Biochemist: A leucine on one of the target's helices sits among tyrosine, tryptophan and isoleucine side chains from our nanobody. The target is integration host factor from Thermoleophilia.

Target sequence: MNATATVAESTQVAATPQHLKALERANEVRLARAELKRRVASGELSVAEVVLSRPWEARSMAVSDLLMSQRRWGRTRCRKLLISIPITENKQVGTMTERQVLALAAAL

Starting nanobody: QVQLQESGGGLVQPGGSLRLSCAASGFTFSSASMYWVRQAPEKGLEWVSTITSRRGRTYYKDSVKGRFTVSRDNAKNTLYLQMNSLKPEDAAQYYCATILLEGRRYLLYRGQGTQVTVSS

Computed backbone of the complex, before any changes:
């Protein structure tokens, strides 16, 4: 049990249960977001639907990143649209107002 | 002048159905995406459903998918929401809405709303 106590101190310095849970959540979000981007790029998922439904994996995405996941959407086209709403380029999908959500979806 | 007028609300029991209508005028209805939004007491405005102008694509809030159906009749300038399997949490003032580009800005227009009440 003395080896366990020494290992426990090393283990406690390495990670806590809260830290492991946070890492698991971050990985879930990262993987789900990558899949969402893949579906958008392939045309399987419309950005209008993502903007309207705001699924959990998209909420922390920048709106600009989501828009540019579409084919034929570069930074210039993205900036023009966001200015007309208006929405800043760093705005996260989950923090848009209902007005901004509806306006963005209408423009797509 | 944009006008939107909702109708068809009422009181239903849980599991019941209602069909909302929205008469539109003052803009080119066939060129506009249309929305249903709702507001419960002391809550913010909540998106429910969308039907686009092009191709008539429909989108639904997850909690209403499979129960609500949005449709439009461009000849009658009318938007519809068929609501089935109604739940107490669906009770709200329902508004039809549109977003129109006015100059350089997108502006939201909505009607006065129609009340949906679900109680046993």
């Amino acid at each position: 049990m003395n080896a366990t106590a020494t290992v426990a101190e090393s283990t406690q310095v390495a990670a806590t249960p809260q830290h492991l849970k946070a890492l698991e959540r971050a990985n879930e979000v990262r993987l789900a977001r990558a899949e969402l981007k893949r579906r958008v790029a392939s045309g399987e998922l419309s950005v209008a639907e993502v903007v309207l439904s705001r699924p959990w994996e998209a909420r922390s995405m920048a709106v600009s990143d989501l828009l540019m996941s579409q084919r034929r959407w570069g930074r210039t086209r993205c900036r023009k649209l966001l200015i007309s709403i208006p929405i800043t380029e760093n705005k996260q999908v989950g923090t848009m107002t209902e007005r901004q959500v509806l306006a963005l979806a209408a423009a797509l | 002048q944009v006008q939107l007028q909702e109708s068809g609300g009422g009181l239903v029991q849980p599991g019941g159905s209602l069909r909302l209508s929205c008469a539109a005028s003052g803009f080119t209805f066939s060129s506009a995406s249309m929305y249903w939004v709702r507001q419960a007491p002391e809550k913010g405005l909540e998106w429910v459903s969308t039907i686009t102008s092009r191709r008539g694509r429909t989108y639904y809030k997850d909690s209403v998918k499979g129960r609500f159906t949005v449709s439009r009749d461009n000849a009658k300038n009318t938007l519809y929401l068929q609501m089935n399997s109604l739940k107490p949490e669906d009770a709200a003032q329902y508004y039809c809405a549109t977003i129109l580009l006015e100059g350089r800005r997108y502006l939201l227009y909505r009607g006065q709303g129609t009340q949906v009440t679900v109680s046993s």

How do the two fit together?

Structural biologist: The structures and binding effects I describe are all computed, not measured. Numbering runs sequentially along each chain, with no antibody scheme.

That leucine is the target's Leu102. The binder's Tyr35, in CDR1, rests against target Leu102 and Ala106 and hydrogen-bonds to their backbones, while framework Trp47 spans target Leu102 and Leu52. In CDR2, Thr50 and Tyr59 also meet target Leu52. In CDR3, Ile99 lies on the Leu102 helix, and Tyr106 reaches across to target Ser84 and Ile85. This design is our first parent, meaning the best so far, against which each variant is judged.

Biochemist: Should I expect Tyr35Phe + Arg57Met + Tyr59Arg to boost binding?

Structural biologist: No, expect a decline. Phenylalanine lacks the hydroxyl through which Tyr35 bonds to the target backbone. Arginine replaces Tyr59, which lies against target Ala48, Glu49 and Leu52 and hydrogen-bonds to Ser46. Arg57, in CDR2, has no steady partner. The variant cannot be placed reliably on the target, and no one substitution can be blamed.

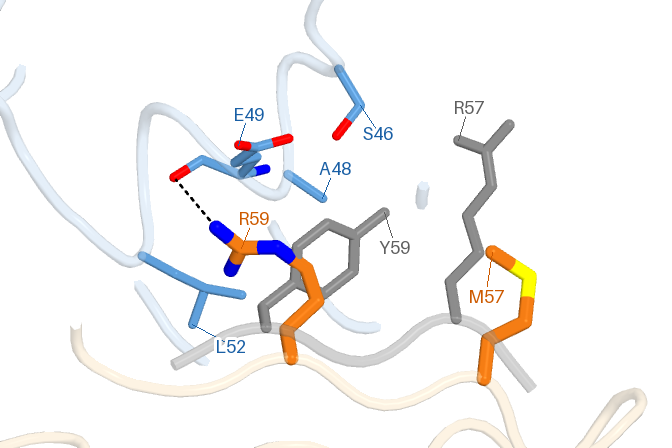
Tyr59Arg and Arg57Met, with old side chains in gray, new ones in orange, and target Ser46, Ala48, Glu49 and Leu52 in blue. Each close-up shows one of several predicted models, with close polar atoms joined by dashes; a bond that most other predictions lack is treated as absent in the text.

Biochemist: Does Tyr59Asp + Tyr106Ile + Leu108Val disrupt the binder's association with the target?

Structural biologist: Yes, association is predicted to be severely disrupted. Two aromatic rings go at once, one from target Leu52 and the other from target Ser84, Ile85 and Ala107. The binder's Leu108 only grazes target Leu102, so I suspect the tyrosines matter more, though the new contacts are uncertain.

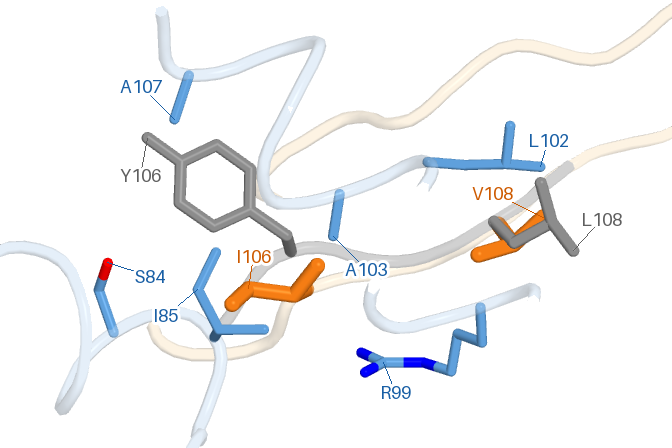
Tyr106Ile and Leu108Val laid onto the parent's pose, with target Ser84, Ile85, Leu102 and Ala107.

Biochemist: What is the net effect on binding when the parent becomes the Ile99Phe + Arg105Ile + Tyr106Ser variant?

Structural biologist: A large predicted loss. All three lie in CDR3. Ile99 fits against target Leu102, Ala103 and Ala106, where phenylalanine may be too bulky, and serine is too small to cover what Tyr106 covers. Arg105 merely brushes target Ser84 and Pro86. No dependable complex emerges, and the three effects cannot be separated.

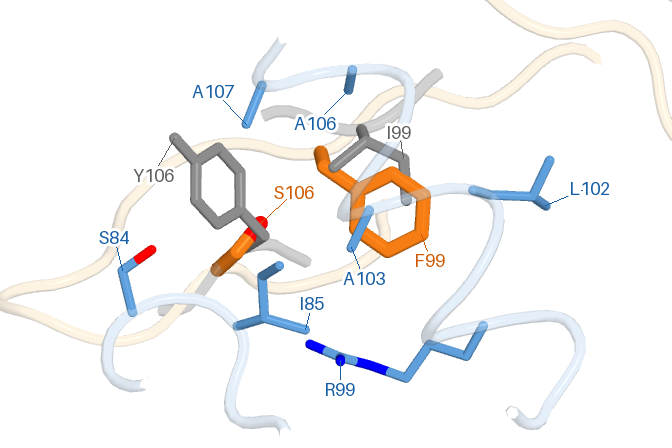
Ile99Phe and Tyr106Ser, shown with target Ile85, Leu102, Ala103 and Ala106.

Biochemist: Should Tyr106Asp go into the affinity-maturation round?

Structural biologist: No; in the model it seems to undermine binding badly. The parent's ring lies on target Ser84, Ile85 and Ala107, and its backbone hydrogen-bonds to target Arg99. Aspartate's placement is unresolved, but a short, charged side chain is costly to strip of water and probably suits this largely nonpolar patch poorly.

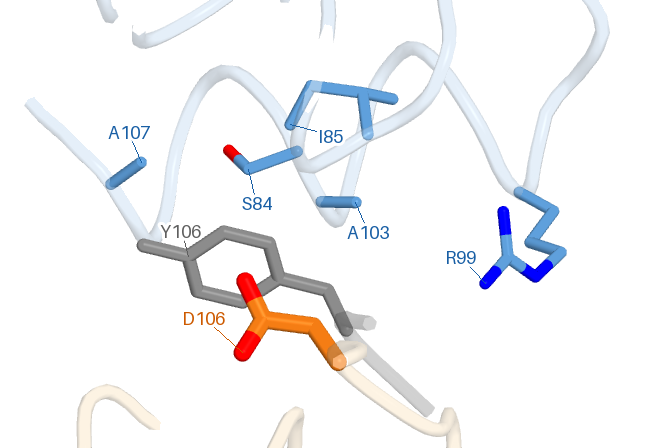
Tyr106Asp superimposed on the parent's pose, with target Ser84, Ile85, Arg99 and Ala107.

Biochemist: What happens to binding when the binder carries Thr50Ala + Tyr106Asn + Leu108Gln?

Structural biologist: Binding is expected to deteriorate sharply. Alanine trims the CDR2 side chain touching target Leu52, while polar amides replace the ring on target Ile85 and the leucine near target Leu102. Lost nonpolar contact is a plausible cause, although there is no trustworthy pose to confirm it.

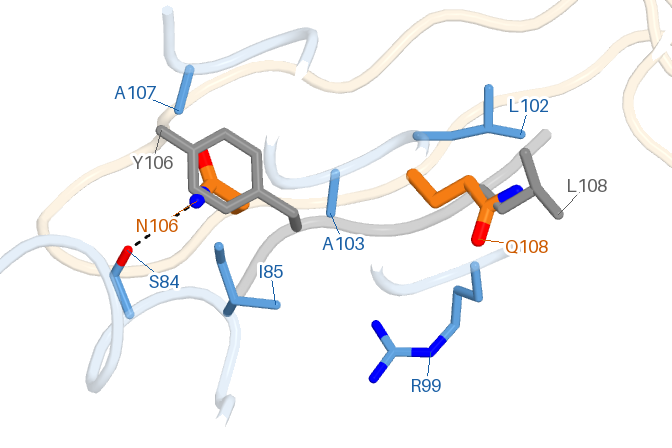
Tyr106Asn and Leu108Gln, with target Ser84, Ile85, Arg99 and Leu102.

Biochemist: Should I expect a boost from Tyr106Asn alone?

Structural biologist: No, expect a steep decline. This substitution is enough to leave the docking uncertain. Since neutral asparagine fares badly too, aspartate's charge cannot be the whole explanation. I infer that the patch around target Ile85 needs the broad surface of a ring.

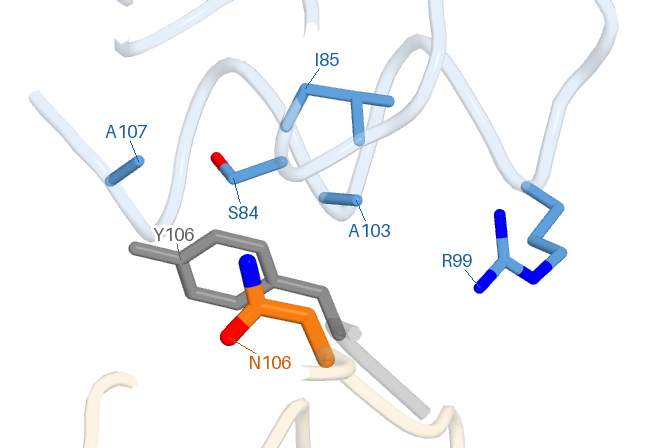
Tyr106Asn laid onto the parent's pose, with target Ser84, Ile85 and Ala107.

Biochemist: Does Ile99Val + Leu107Ser + Leu108Pro disrupt association?

Structural biologist: Yes, heavily, according to the prediction. Valine removes one carbon from the contact with the target's Leu102 helix. The binder's Leu107 has no stable target contact and Leu108 very little, but serine and a backbone-constraining proline could reshape CDR3. With three changes and no settled pose, that remains conjecture.

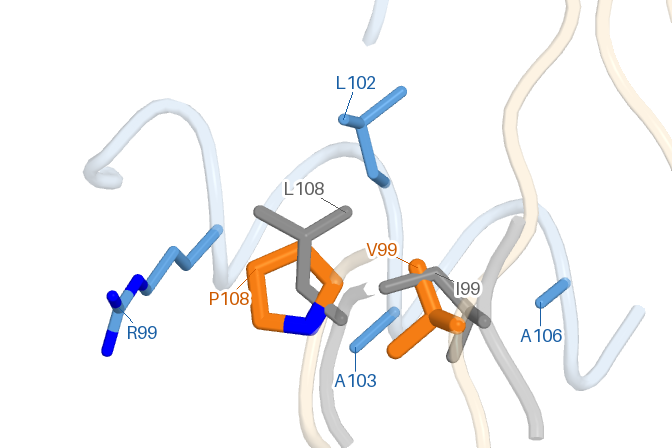
Ile99Val and Leu108Pro, with target Arg99, Leu102, Ala103 and Ala106.

Biochemist: What is the net effect of giving the parent Ile99Leu + Tyr106Asp + Leu107His?

Structural biologist: A large net loss in modelled binding. Aspartate again replaces the ring on target Ile85, which is damaging enough alone, and the binder finds no convincing position. That masks any effect of moving the side-chain branch at binder position 99, or of histidine at the noncontacting position 107.

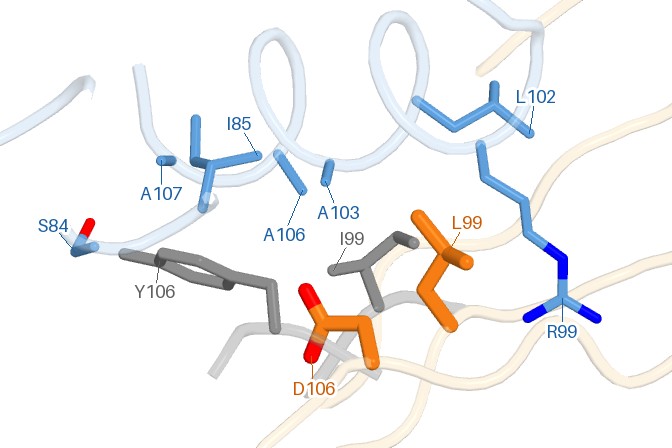
Tyr106Asp and Ile99Leu, with target Ile85, Leu102, Ala103 and Ala107.

Biochemist: Should Tyr35Met + Tyr106Phe + Leu107Gln go into affinity maturation?

Structural biologist: No; it seems to undermine predicted binding severely. Phenylalanine keeps a ring for the target's Ile85 patch, but methionine cannot reproduce Tyr35's hydrogen bonds to target Leu102 and Ala106. Glutamine also changes a CDR3 residue without a steady partner. The resulting geometry is unclear, so this doesn't tell us whether Tyr106 needs its hydroxyl.

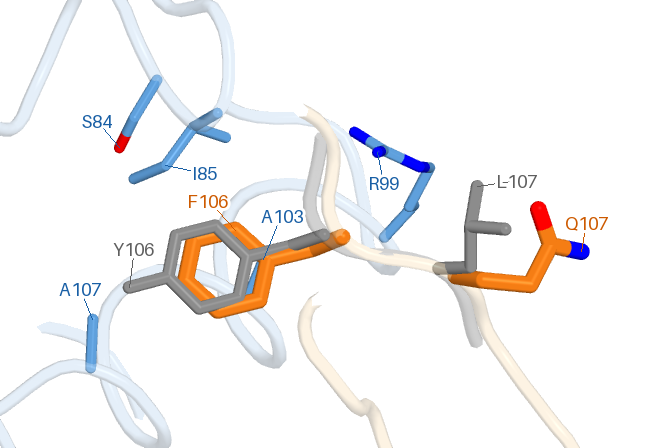
Tyr106Phe and Leu107Gln, with target Ser84, Ile85, Arg99 and Ala107.

Biochemist: What happens to binding with Arg105Asn?

Structural biologist: It probably deteriorates greatly, going by the model. The parent's arginine only skims target Ser84 and Pro86, yet with asparagine there is no well-defined complex. The contacts don't explain a loss this large. An effect on the shape of CDR3, right beside Tyr106, is one possibility.

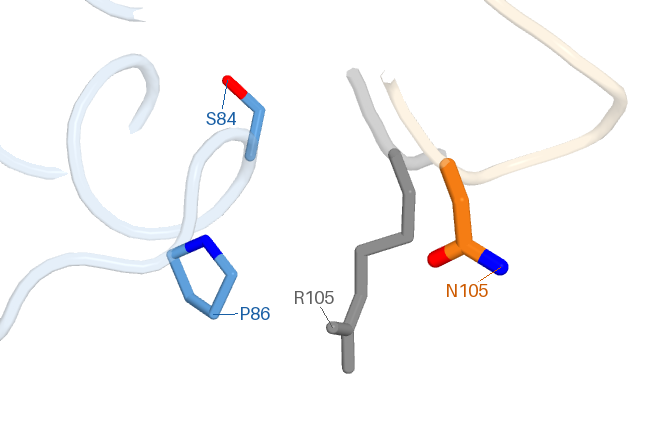
Arg105Asn superimposed on the parent's pose, with target Ser84 and Pro86.

Biochemist: Should I expect Thr50Val + Tyr59His + Arg105Thr to boost binding?

Structural biologist: No, expect a major decline. Both CDR2 residues touching target Leu52 change: valine exchanges threonine's hydroxyl for a methyl, and histidine offers a smaller, more polar ring that may not reach target Ser46. Position 105 in CDR3 is sensitive too, so either loop could be responsible, and the new arrangement is too uncertain to decide.

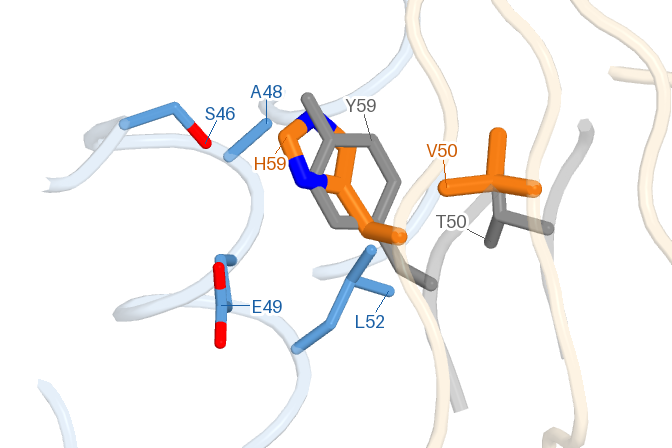
Tyr59His and Thr50Val, with target Ser46, Ala48, Glu49 and Leu52.

Biochemist: Does Tyr59Lys disrupt association with the target?

Structural biologist: Yes, a strong disruption is predicted. You might imagine lysine pairing with target Glu49, but no reliable pose supports that. Tyrosine lays a flat surface against target Ala48, Glu49 and Leu52 and bonds to Ser46. A flexible, charged chain apparently cannot stand in for it.

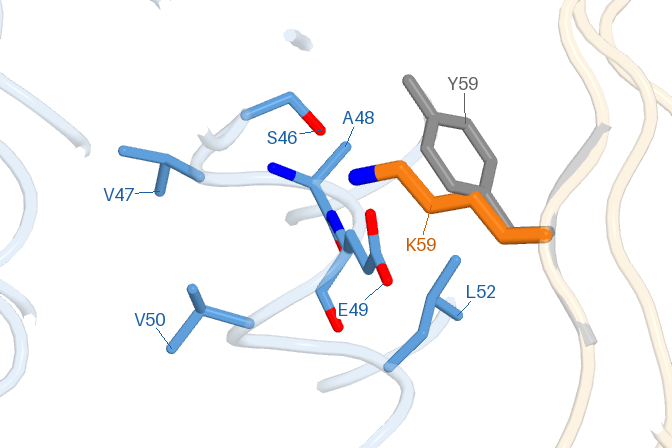
Tyr59Lys laid onto the parent's pose, with target Ser46, Ala48, Glu49 and Leu52.

Biochemist: What is the net effect when the parent is altered to Arg104Ser + Arg105Tyr + Tyr106Thr?

Structural biologist: A large computed loss in binding. The two CDR3 arginines make only glancing contact near target Ser84, whereas threonine removes the ring covering target Ile85 and Ala107. A tyrosine one position earlier evidently doesn't rescue this combination, and I can't say where it would sit.

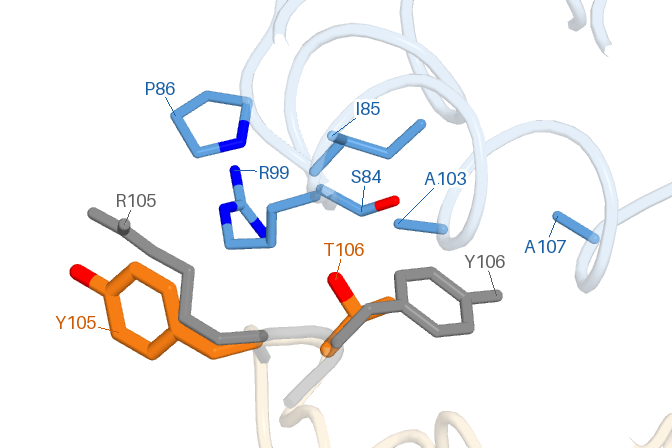
Tyr106Thr and Arg105Tyr, with target Ser84, Ile85, Pro86 and Ala107.

Biochemist: Should Arg104Gly go into the affinity-maturation round?

Structural biologist: Yes; it seems to boost predicted binding greatly. Glycine, like the arginine, hardly meets target Ser84, so the local contact doesn't explain the gain. The additions are elsewhere: framework Leu45 now rests against target Glu98, and the binder's Leu108 against target Arg99. Glycine allows backbone angles that other residues disfavor, which may let CDR3 settle better. This variant becomes the parent.

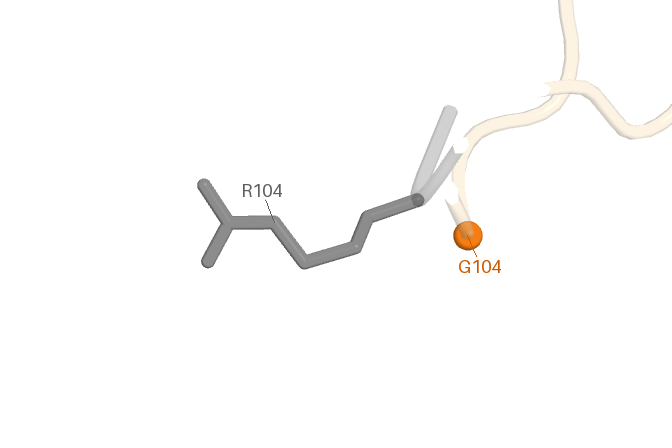
Arg104Gly in close-up, with no target residue near enough to be drawn.

Biochemist: What happens to binding when this parent carries Ile99Tyr?

Structural biologist: Binding is predicted to deteriorate sharply. The tyrosine keeps contact with target Leu102 and Ala103, leans on target Arg99 and hydrogen-bonds to its backbone. It leaves target Ala106, against which the binder's Tyr35 gains packing. However, the new contacts made by binder Leu45 and Leu108 both disappear. The bigger ring probably shifts how the binder sits, at a cost that an extra hydrogen bond doesn't repay.

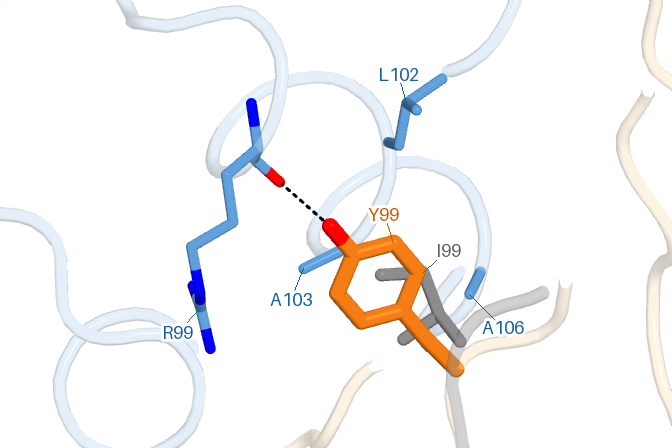
Ile99Tyr, with target Arg99, Leu102, Ala103 and Ala106.

Biochemist: Should I expect Ile99Thr to boost binding?

Structural biologist: No, expect a large drop. Threonine branches like isoleucine but is shorter and carries a hydroxyl. Target Leu102, Ala103 and Ala106 offer only nonpolar side chains, so that hydroxyl might lose water without gaining a partner. This is inference, since the variant's binding geometry is unresolved.

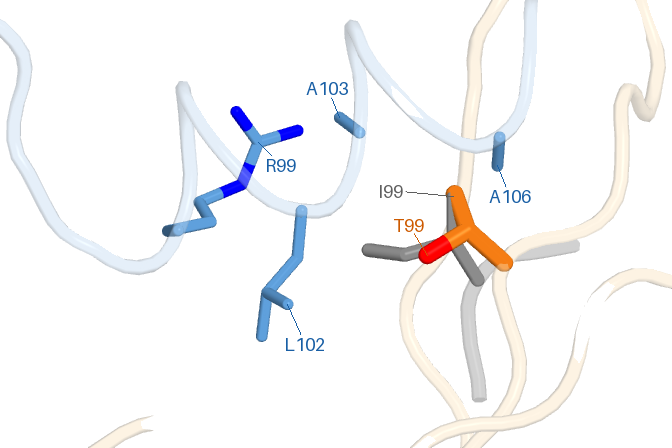
Ile99Thr, shown with target Arg99, Leu102, Ala103 and Ala106.

Biochemist: Does Ile99Val + Leu101Tyr + Arg105Ile disrupt association?

Structural biologist: No, the prediction is that association is promoted. Valine keeps isoleucine's contacts with target Leu102, Ala103 and Ala106. Being about threonine's size, it suggests that polarity is threonine's problem. Further along CDR3, Tyr101 lightly touches target Ser84, where leucine had no steady contact. Ile105 sits against target Pro86, a reasonable nonpolar match, whereas the parent's arginine only brushes Ser84.

No single substitution can take the credit. Ile99Val and Arg105Ile each appear in an earlier losing combination, so their context matters. All three are carried forward in the new parent.

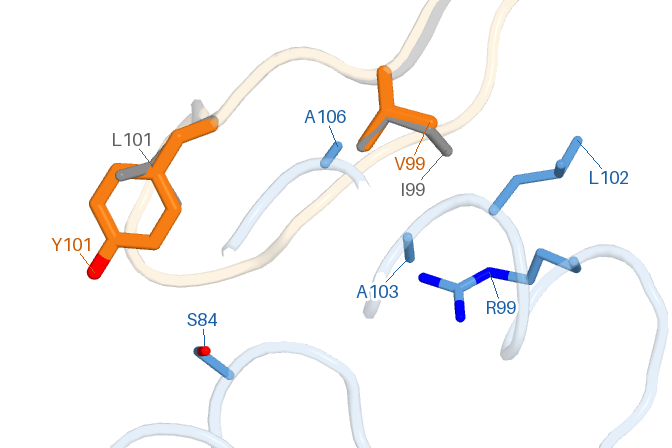
Ile99Val and Leu101Tyr, with target Ser84, Leu102, Ala103 and Ala106.

Biochemist: What is the net effect of adding Tyr35Leu to that parent?

Structural biologist: A large net loss in predicted binding. Tyr35 touches target Leu102 and hydrogen-bonds to the backbone of target Leu102 and Ala106. Leucine remains hydrophobic but has neither ring nor hydroxyl, and yields no credible docking. The losing combinations with phenylalanine and methionine here also lack that hydroxyl, which suggests it matters without isolating its role.

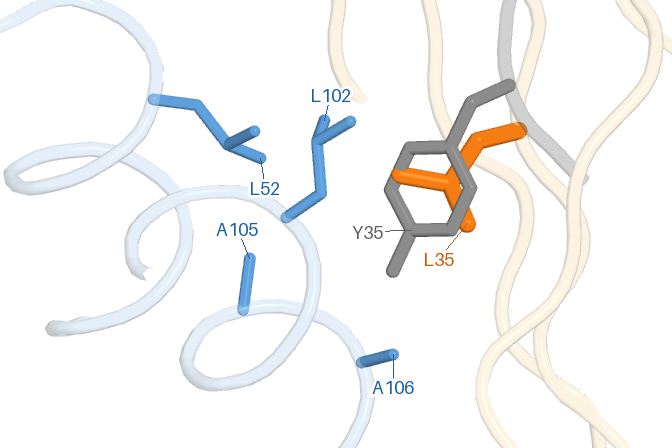
Tyr35Leu, with target Leu52, Leu102, Ala105 and Ala106.

Biochemist: Which design ranks highest overall?

Structural biologist: The one carrying Ile99Val + Leu101Tyr + Arg104Gly + Arg105Ile. Its predicted binding is far better than the starting design's, and its interface is modelled with confidence.

Its sequence: QVQLQESGGGLVQPGGSLRLSCAASGFTFSSASMYWVRQAPEKGLEWVSTITSRRGRTYYKDSVKGRFTVSRDNAKNTLYLQMNSLKPEDAAQYYCATVLYEGGIYLLYRGQGTQVTVSS

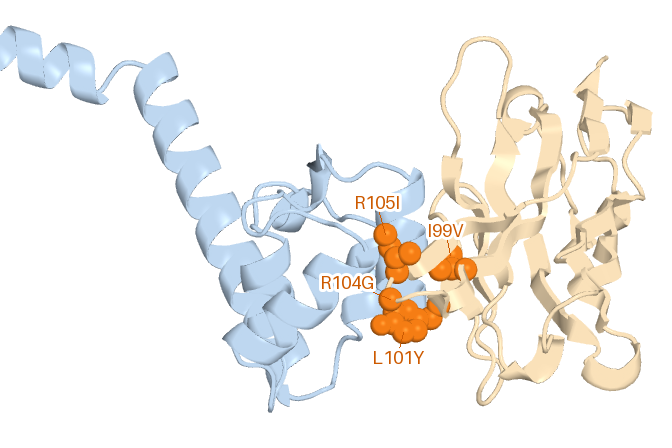
The whole final complex, with the target pale blue, the binder pale orange and side chains that differ from the start as orange spheres.

Biochemist: So what does this target want from a binder?

Structural biologist: The predictions favor close, mostly nonpolar coverage of the target's Leu102 helix, with a tyrosine at binder position 35 to bond to its backbone and a compact valine or isoleucine at binder position 99. Framework Trp47 bridges target Leu52, Glu98 and Leu102, though no variant tests it.

On the flanks, they favor binder Tyr59 against target Glu49 and Leu52, and binder Tyr106 against target Ser84, Ile85 and Ala107, with its backbone bonding to target Ser84 and Arg99. Binder Thr50 and Leu108 add contacts with target Leu52 and Arg99, respectively. Within CDR3, glycine is favored at 104 and, at least in the combination seen, isoleucine at 105 beside target Pro86.

In the binder, they argue against leucine at 35, lysine at 59, bulky or polar side chains at 99, asparagine at 105 and small polar ones at 106. Even CDR3 positions with little target contact deserve care, because they can move predicted binding a long way in either direction.